What one tyrosine-flanked lysine patch asks of an antibody

The target here is a bacterial transcriptional regulator, and the site on it poses a mixed chemical problem. Two tyrosines offer broad aromatic faces, and small alanines leave shallow, greasy ground between them. A lysine and an arginine bring positive charge, while a serine and an asparagine ask for hydrogen bonds. A binder has to cover the nonpolar parts without burying those charges and polar groups unsatisfied. The binder is an antibody Fv, a heavy and a light variable domain, and it is changed by one or two edits at a time. Every structure and every outcome described below is computed; nothing has been measured in a laboratory.

The target sequence: MKAIIEVKRRGSVFNPARKQIAEAGRGRTPDYRLSFESARTLFAELTPARLDLLNTLRGLGPSSVYALAKAAGRNYSNVHTDIARLTELGLVDRNEDDTVEVKFNAVEIRMALEQAA

The starting antibody, heavy chain then light chain: VH: EVQLVESGGGLVQPGGSLRLSCAASGFTVRDDNMHWVRQAPGKGLEWVASILPIGGLTYYADSVKGRFTISADTSKNTAYLQMNSLRAEDTAVYYCARAPNSDDDPSAFSLDYWGQGTLVTVSS VL: DIQMTQSPSSLSASVGDRVTITCRASQSIINLLAWYQQKPGKAPKLLIYSASNLASGVPSRFSGSRSGTDFTLTISSLQPEDFATYYCQQFLSDEYTFGQGTKVEIK

In silico complex, binder last:
Amino acid sequence: MKAIIEVKRRGSVFNPARKQIAEAGRGRTPDYRLSFESARTLFAELTPARLDLLNTLRGLGPSSVYALAKAAGRNYSNVHTDIARLTELGLVDRNEDDTVEVKFNAVEIRMALEQAA
Amino acid sequence: EVQLVESGGGLVQPGGSLRLSCAASGFTVRDDNMHWVRQAPGKGLEWVASILPIGGLTYYADSVKGRFTISADTSKNTAYLQMNSLRAEDTAVYYCARAPNSDDDPSAFSLDYWGQGTLVTVSS
Amino acid sequence: DIQMTQSPSSLSASVGDRVTITCRASQSIINLLAWYQQKPGKAPKLLIYSASNLASGVPSRFSGSRSGTDFTLTISSLQPEDFATYYCQQFLSDEYTFGQGTKVEIK
């Protein structure tokens, strides 16, 4: 399963939920889709530090935020803030035992460009 | 110039209570992780407890859970270990130690500074 | 709970000898292992952090390495001040764990 992170085209009525429903209707496990209004808003949320953190957490498996901060070599409070936001974005899962994990095996960032004149 | 000074050790009977203090200087207790590590006479090191700077999250070794409480008072720049229901096997030198909590410190989360220890003897 | 198995428990060596101490973790701890030196009557002192990095002020004759879950502390040429007890310690998990210690004695 992949996380597909997309920038909407100007004037687009793109709806990632419709695509996920169509894939589920064909009996496939759908990729997770997350859309941003612009590249500016995408990279404001998905900073290099946050993207690196997803990769570190994927490698650890289910772990506490404290263990993740140690593995990432980062300040605990900053990692806690980043994980809270990544959880809100659906990119990190929080389990019943309060561990966190990344279930995706890849993150893809996509931006359709304008058609050539 | 980082210094940690433990106090409050002494002789106590089984079932008793004792509170250890760890006065810190050269850094702010609120900014870093604080740990207690003990060493029974002639034995190795055993981690006891830690407290994270923000949020006050605490962690304990299984051997002390429910009996010991780690805390910090930022106004006094001091960490504490409240020890209740003491047992003979709690007899040890208790060290306070710091672990840096900074992206800029390459030794982060390692115990880079230690106090000189305070002896706790649990005996009838 | 992550167990750290340290060996040997003690060793005798002469000044100038190469000394090797090993520590094995019961599961992956990545490189999150520290080495400490403790002299009698003194607090432990950090030698190596993150498996292979020397702490400030530690002489270059000390080195650390990792192979999977096996970690090694090496003293390339033992000096009189190096006779001490050495501990490994994992810090990946919420609960820190020390090895049992290795006492290095003069032969």

Residues are numbered sequentially along each chain, not by an antibody scheme. The prefixes H: and L: mark the binder's heavy and light chains, and residues called the target's carry no prefix. On the target, L60, Y66, A67, A69, K70, A71, Y76, S77 and N78 sit in helices, while S64, G73, R74 and N75 sit in loops.

In the starting model, the heavy chain covers the tyrosines. H:L52 lies against the target's Y66 and Y76, H:L57 against Y76, and H:Y59 against Y66. In CDR-H3, H:N101 and H:D103 bond with the N75 region, and H:F109 spans Y66, A69, K70 and R74. The light chain gathers around K70, where the backbones of L:F91, L:L92 and L:S93 all hydrogen-bond. Each design below is compared with the incumbent, the best design so far.

The first design carries the edit L:L32F. L:L32 sits in CDR-L1 and makes nonpolar contact with the target's K70 and A71. Phenylalanine keeps the position nonpolar but is bulkier, flat and aromatic. Predicted binding is much weaker, and the incumbent stays. The model no longer places the new side chain with any confidence, so there are no new contacts to read. The likely reason is size: an aromatic ring may be too large for a spot that leucine fills.

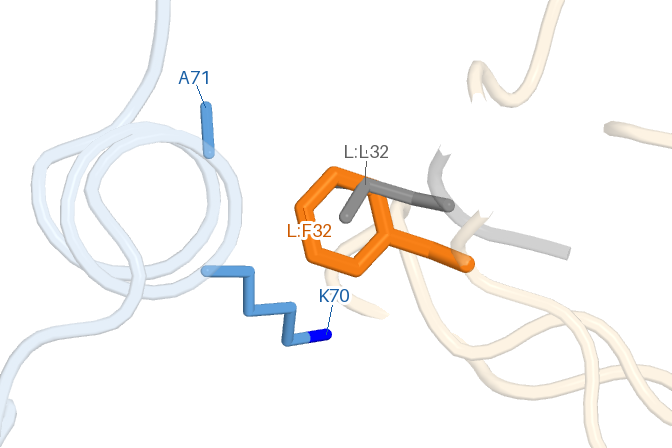
L:L32F beside the target's K70 and A71, with the old side chain in gray, the new one in orange and the target's residues in blue. Here and below, any dashes link polar atoms that lie close in one sampled model; the text follows the consensus of the predictions, so the two can differ.

Next comes L:D94Q, in CDR-L3. L:D94 hydrogen-bonds to the target's S64 and rests against Y66. Glutamine can still hydrogen-bond, but it is longer and has no charge. The incumbent holds, because predicted binding is much weaker with this edit. Again the model gives no reliable placement for the residue. Losing a negative charge close to the target's K70 may be part of the cause, though the contacts cannot confirm it.

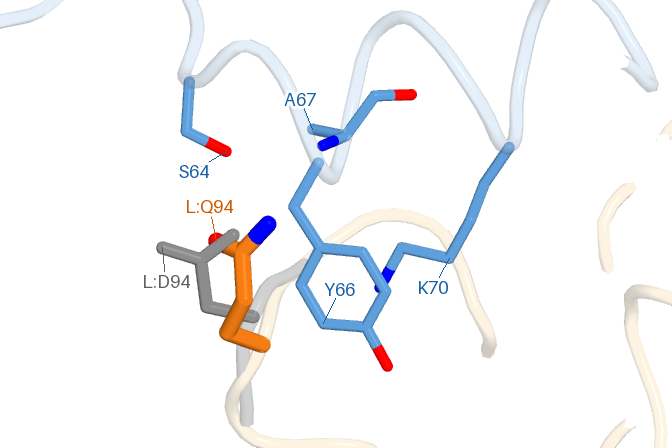
L:D94Q laid onto the earlier design's pose, near the target's S64, Y66, A67 and K70.

The edit L:L92D changes a neighbor in the same loop. The backbone of L:L92 hydrogen-bonds to the target's K70, and any amino acid with a free backbone could in principle do the same. What changes is the side chain, from nonpolar to negatively charged. With aspartate here, predicted binding is much weaker, and the design is dropped. No trustworthy pose remains at this position. A plausible reading is that the charge is costly near the nonpolar L60, A67 and A71, even with a lysine close by.

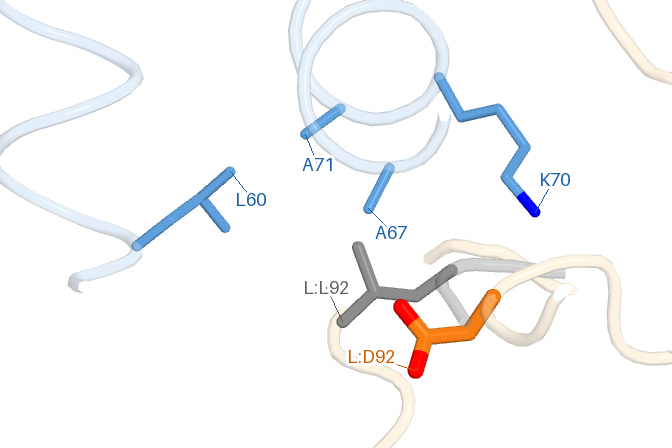
L:L92D near the target's L60, A67, K70 and A71.

Two edits arrive together in the next design: H:I54L in CDR-H2 and L:F91I in CDR-L3. H:I54 only grazes the target's Y76 and S77. L:F91 gives a backbone hydrogen bond to K70, and its side chain has no listed contact. One edit swaps two aliphatic residues of equal size, and the other trades an aromatic ring for a smaller branched chain. Predicted binding is stronger, so this design becomes the new incumbent, with both edits carried forward. The contacts hardly move: H:L54 still grazes S77, and L:I91 keeps its backbone bond to K70. They don't explain the gain, and nothing here says which edit earns it.

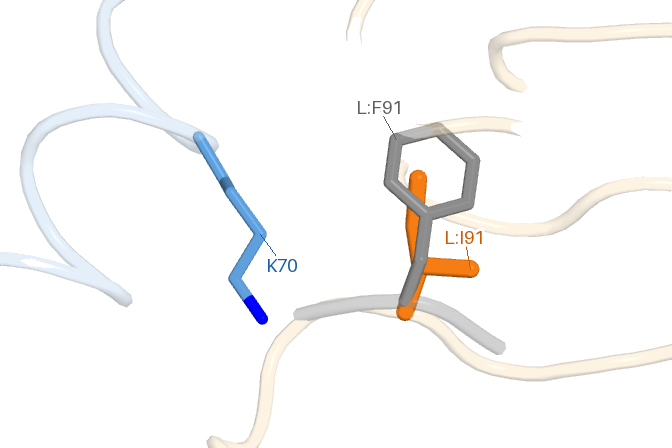
L:F91I near the target's K70.

H:A108L comes next, in CDR-H3. H:A108 has no steady contact with the target, so the edit puts a larger nonpolar side chain where little was happening. Predicted binding is essentially unchanged, and the incumbent stays. The leucine does find something to touch, lying against the target's G73 and R74. Yet new contact is not the same as new affinity. A nonpolar chain beside a charged arginine may simply gain too little to matter.

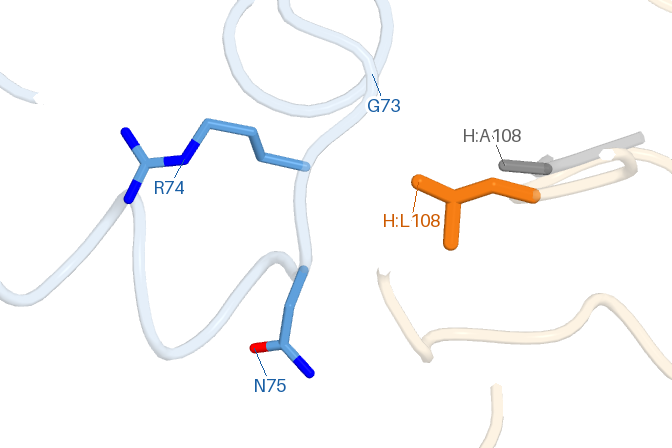
H:A108L near the target's G73, R74 and N75.

The next design returns to position 94 with L:D94L. In the incumbent this aspartate still hydrogen-bonds to the target's S64 and touches Y66. Leucine is close to aspartate in size but has neither charge nor hydrogen-bonding groups. Predicted binding is much weaker, so the edit is discarded, and the model cannot settle the new residue. Taken with glutamine's result, this suggests that neither polarity alone nor similar size alone replaces aspartate. Its negative charge is the feature both substitutes lack.

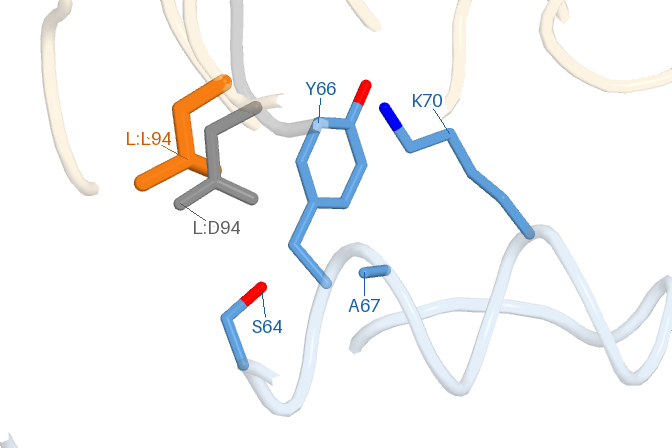
L:D94L near the target's S64, Y66, A67 and K70.

Another pair follows: H:L52D in CDR-H2 and H:F109L in CDR-H3. H:L52 packs against both of the target's tyrosines, Y66 and Y76. H:F109 covers Y66, A69, K70 and R74. The first edit puts a charge in a nonpolar contact, and the second replaces an aromatic ring with a smaller aliphatic chain. The incumbent survives, since predicted binding is much weaker. Neither new residue is placed with confidence. Aspartate against two aromatic faces is an obvious suspect, but the edits were never separated, so the loss belongs to the pair.

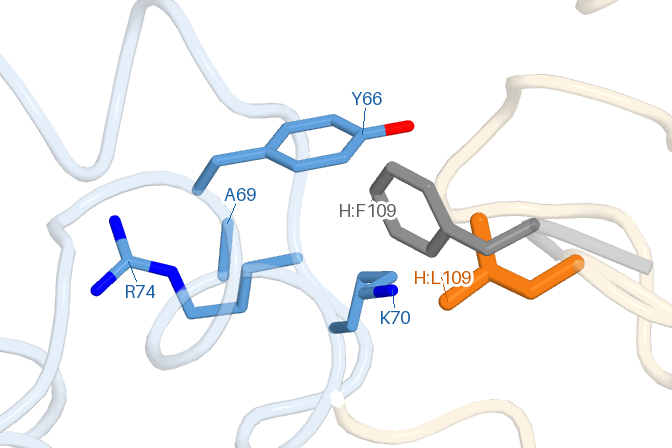
H:F109L near the target's Y66, A69, K70 and R74.

H:N33I moves to CDR-H1. H:N33 is at the edge of the site, just brushing the target's Y66. The edit exchanges a polar side chain for a nonpolar one. Predicted binding is stronger, and H:I33 is carried forward in the new incumbent. The isoleucine now rests firmly against Y66, which suits a nonpolar side chain better than asparagine's polar one. The neighbors shift too. H:L57 now touches Y66 as well as Y76, and H:F109 gains G73, while H:L52, H:F109 and L:D94 all give up their contact with Y66. So the gain probably reflects a rearranged group, not one added contact.

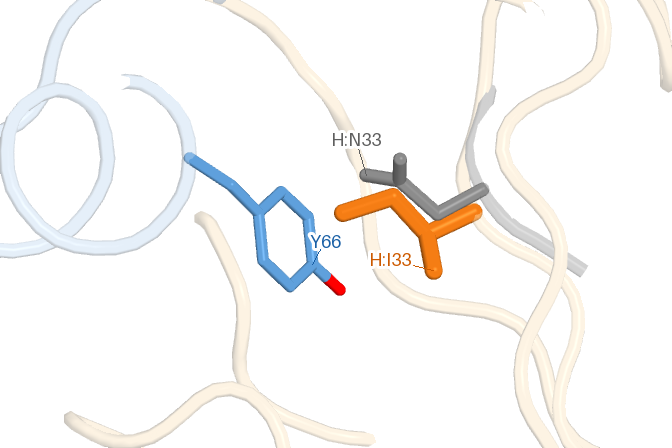
H:N33I near the target's Y66.

With L:L32Y, the edits come back to the CDR-L1 leucine that touches the target's K70 and A71. Tyrosine is as broad as phenylalanine and adds a hydroxyl group. Predicted binding is much weaker, and the incumbent is kept. Once more the model offers no dependable pose. Two aromatic residues have now failed to replace this leucine, with and without a hydroxyl, which fits the idea that bulk is the difficulty.

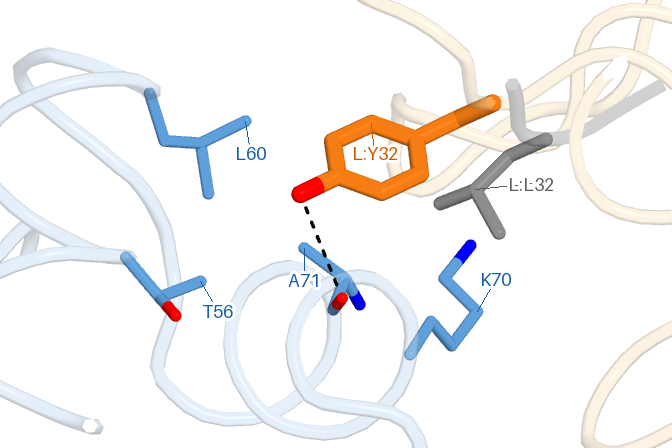
L:L32Y near the target's T56, L60, K70 and A71.

The next design pairs L:L92V with L:S93N. In the incumbent, L:L92 packs on the target's L60 and its backbone bonds to K70, as does the backbone of L:S93. Valine is a shorter nonpolar residue than leucine, and asparagine is a larger polar residue than serine. Predicted binding is weaker, so neither edit is kept. L:V92 only skims A67 and K70, losing both the L60 contact and the backbone bond. L:N93 keeps its own backbone bond, but L:D94 loses its hydrogen bond to S64. Valine's shorter reach could account for the lost L60 contact, though the two edits cannot be told apart in the overall result.

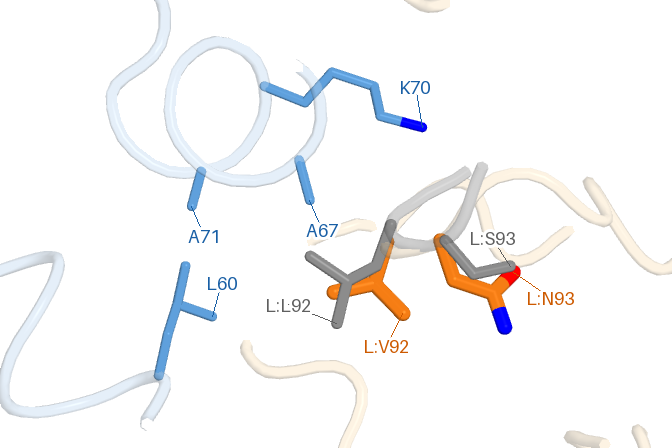
L:L92V and L:S93N near the target's L60, A67, K70 and A71.

H:I33F tests the recently changed CDR-H1 position again. H:I33 packs on the target's Y66, and phenylalanine offers a larger, aromatic surface. Predicted binding is about the same, so the incumbent stays. The ring touches both Y66 and Y76, and L:D94 regains contact with Y66. Against that, H:L57 loses Y66, and L:Y96 trades its hydrogen bond with K70 for simple packing. These gains and losses may roughly cancel. Both nonpolar residues seem to serve here.

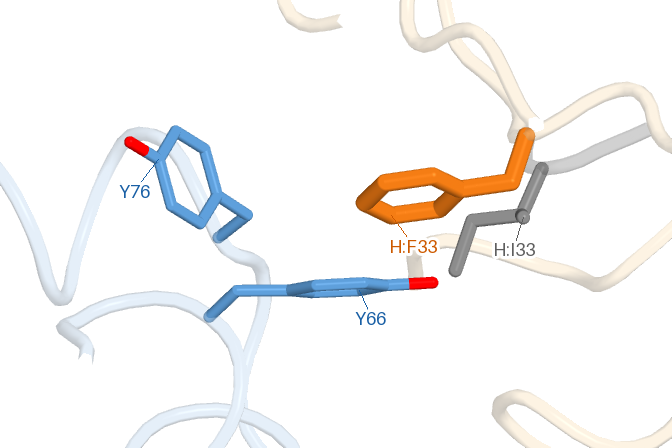
H:I33F near the target's Y66 and Y76.

H:N101Y alters the tip of CDR-H3. H:N101 makes a backbone hydrogen bond to the target's N75, packs on that residue, and uses its side chain to hydrogen-bond to the backbone of Y76. Tyrosine is much larger but can also hydrogen-bond. Predicted binding is much weaker, and the edit is rejected. On paper much survives: H:Y101 packs on N75 and Y76 and still bonds to the backbone of Y76, and L:L92 picks up A67. The backbone bond to N75 is gone, however, and H:F109 loses A69. The larger side chain may disturb the loop, but these contacts alone don't fully explain so large a drop.

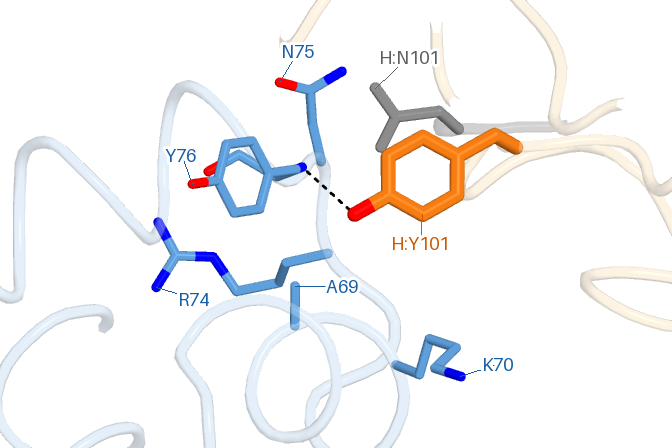
H:N101Y near the target's A69, K70, R74, N75 and Y76.

L:I91L revisits CDR-L3. L:I91 bonds to the target's K70 through its backbone. Leucine has the same size and polarity but branches at a different point. Predicted binding is weaker, and isoleucine remains. The backbone bond to K70 persists, yet L:L92 loses its packing on L60 and L:D94 its hydrogen bond to S64. Since the residue's own listed contact is unchanged, its side-chain shape may matter indirectly, by supporting the rest of the loop.

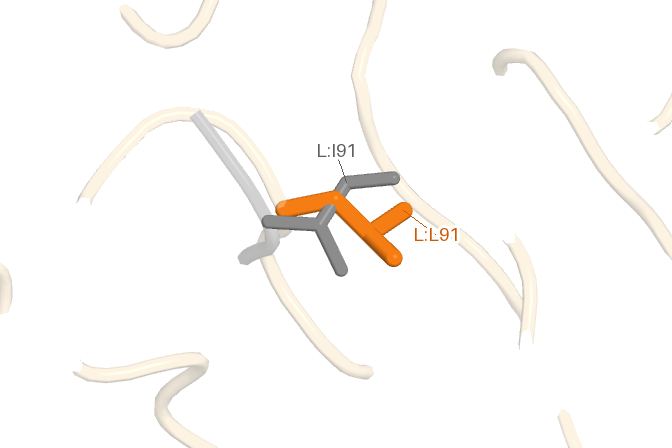
L:I91L, with no target residue close enough to be drawn.

L:Y96E concerns the far end of the same loop. L:Y96 hydrogen-bonds to the target's Y66 and K70. Glutamate gives up the aromatic ring and brings a negative charge. Predicted binding is stronger, and this design becomes the incumbent. L:E96 keeps a hydrogen bond to Y66 and forms a salt bridge with K70. Opposite charges offer a simple likely reason: a lysine is better answered by a carboxylate than by a neutral hydroxyl.

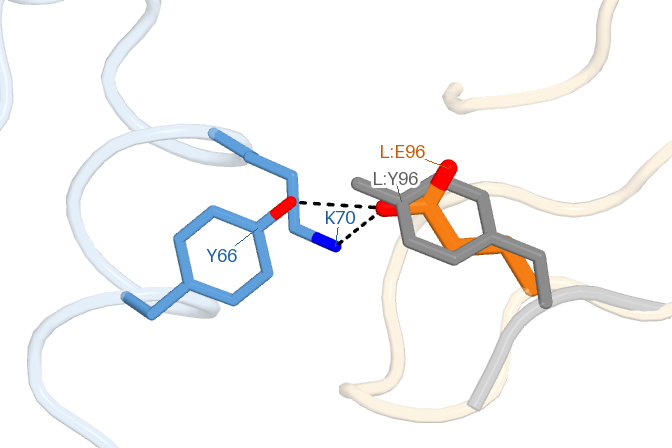
L:Y96E near the target's Y66 and K70.

That design is the overall best, carrying H:N33I, H:I54L, L:F91I and L:Y96E. Its predicted binding is much stronger than the starting antibody's, and its modelled interface is confident. Whether it binds in reality is unknown.

The best design, heavy chain then light chain: VH: EVQLVESGGGLVQPGGSLRLSCAASGFTVRDDIMHWVRQAPGKGLEWVASILPLGGLTYYADSVKGRFTISADTSKNTAYLQMNSLRAEDTAVYYCARAPNSDDDPSAFSLDYWGQGTLVTVSS VL: DIQMTQSPSSLSASVGDRVTITCRASQSIINLLAWYQQKPGKAPKLLIYSASNLASGVPSRFSGSRSGTDFTLTISSLQPEDFATYYCQQILSDEETFGQGTKVEIK

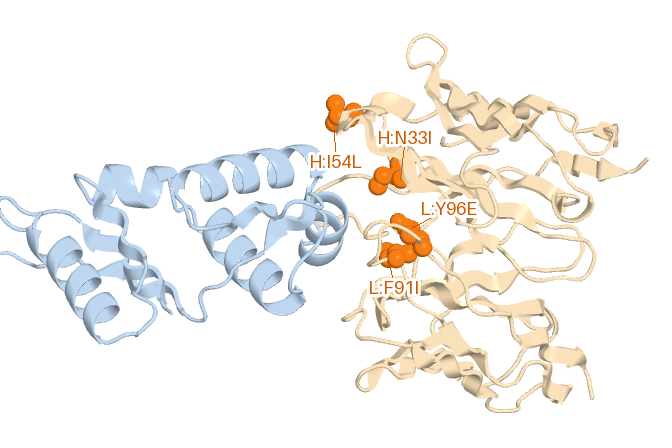
The whole final complex, with the target in pale blue, the binder in pale orange and the side chains that differ from the start as orange spheres.

What does this target want from a binder? For its tyrosines, Y66 and Y76, the predictions favor a nonpolar heavy-chain surface. Position H:33 does better with isoleucine than asparagine, and phenylalanine serves about equally well. H:L52, H:L57 and H:Y59 complete that surface. A charge at H:52 looks risky, although it was tried only alongside H:F109L, so the value of the phenylalanine at H:109 is also unproven on its own.

Around K70, the predictions favor negative charge in particular places. Glutamate at L:96 pairs with the lysine, and aspartate at L:94 outperforms both glutamine and leucine. The same charge at L:92 is harmful, where leucine fits best among the residues tried, with the caveat that valine came with a second edit. Leucine at L:32 should not give way to a bulky aromatic. Isoleucine is preferred to leucine at L:91, while its advantage over phenylalanine was seen only together with H:I54L.

At the N75 loop, the predictions favor keeping the compact, polar H:N101, which bonds through both backbone and side chain; tyrosine there is costly. H:D103 bonds to the backbone of N75 too, but it was never varied. Filling space at H:108 brings contact without predicted benefit. The broader lesson is to match each patch's chemistry, and to avoid both bulk in tight spots and charge on greasy ones.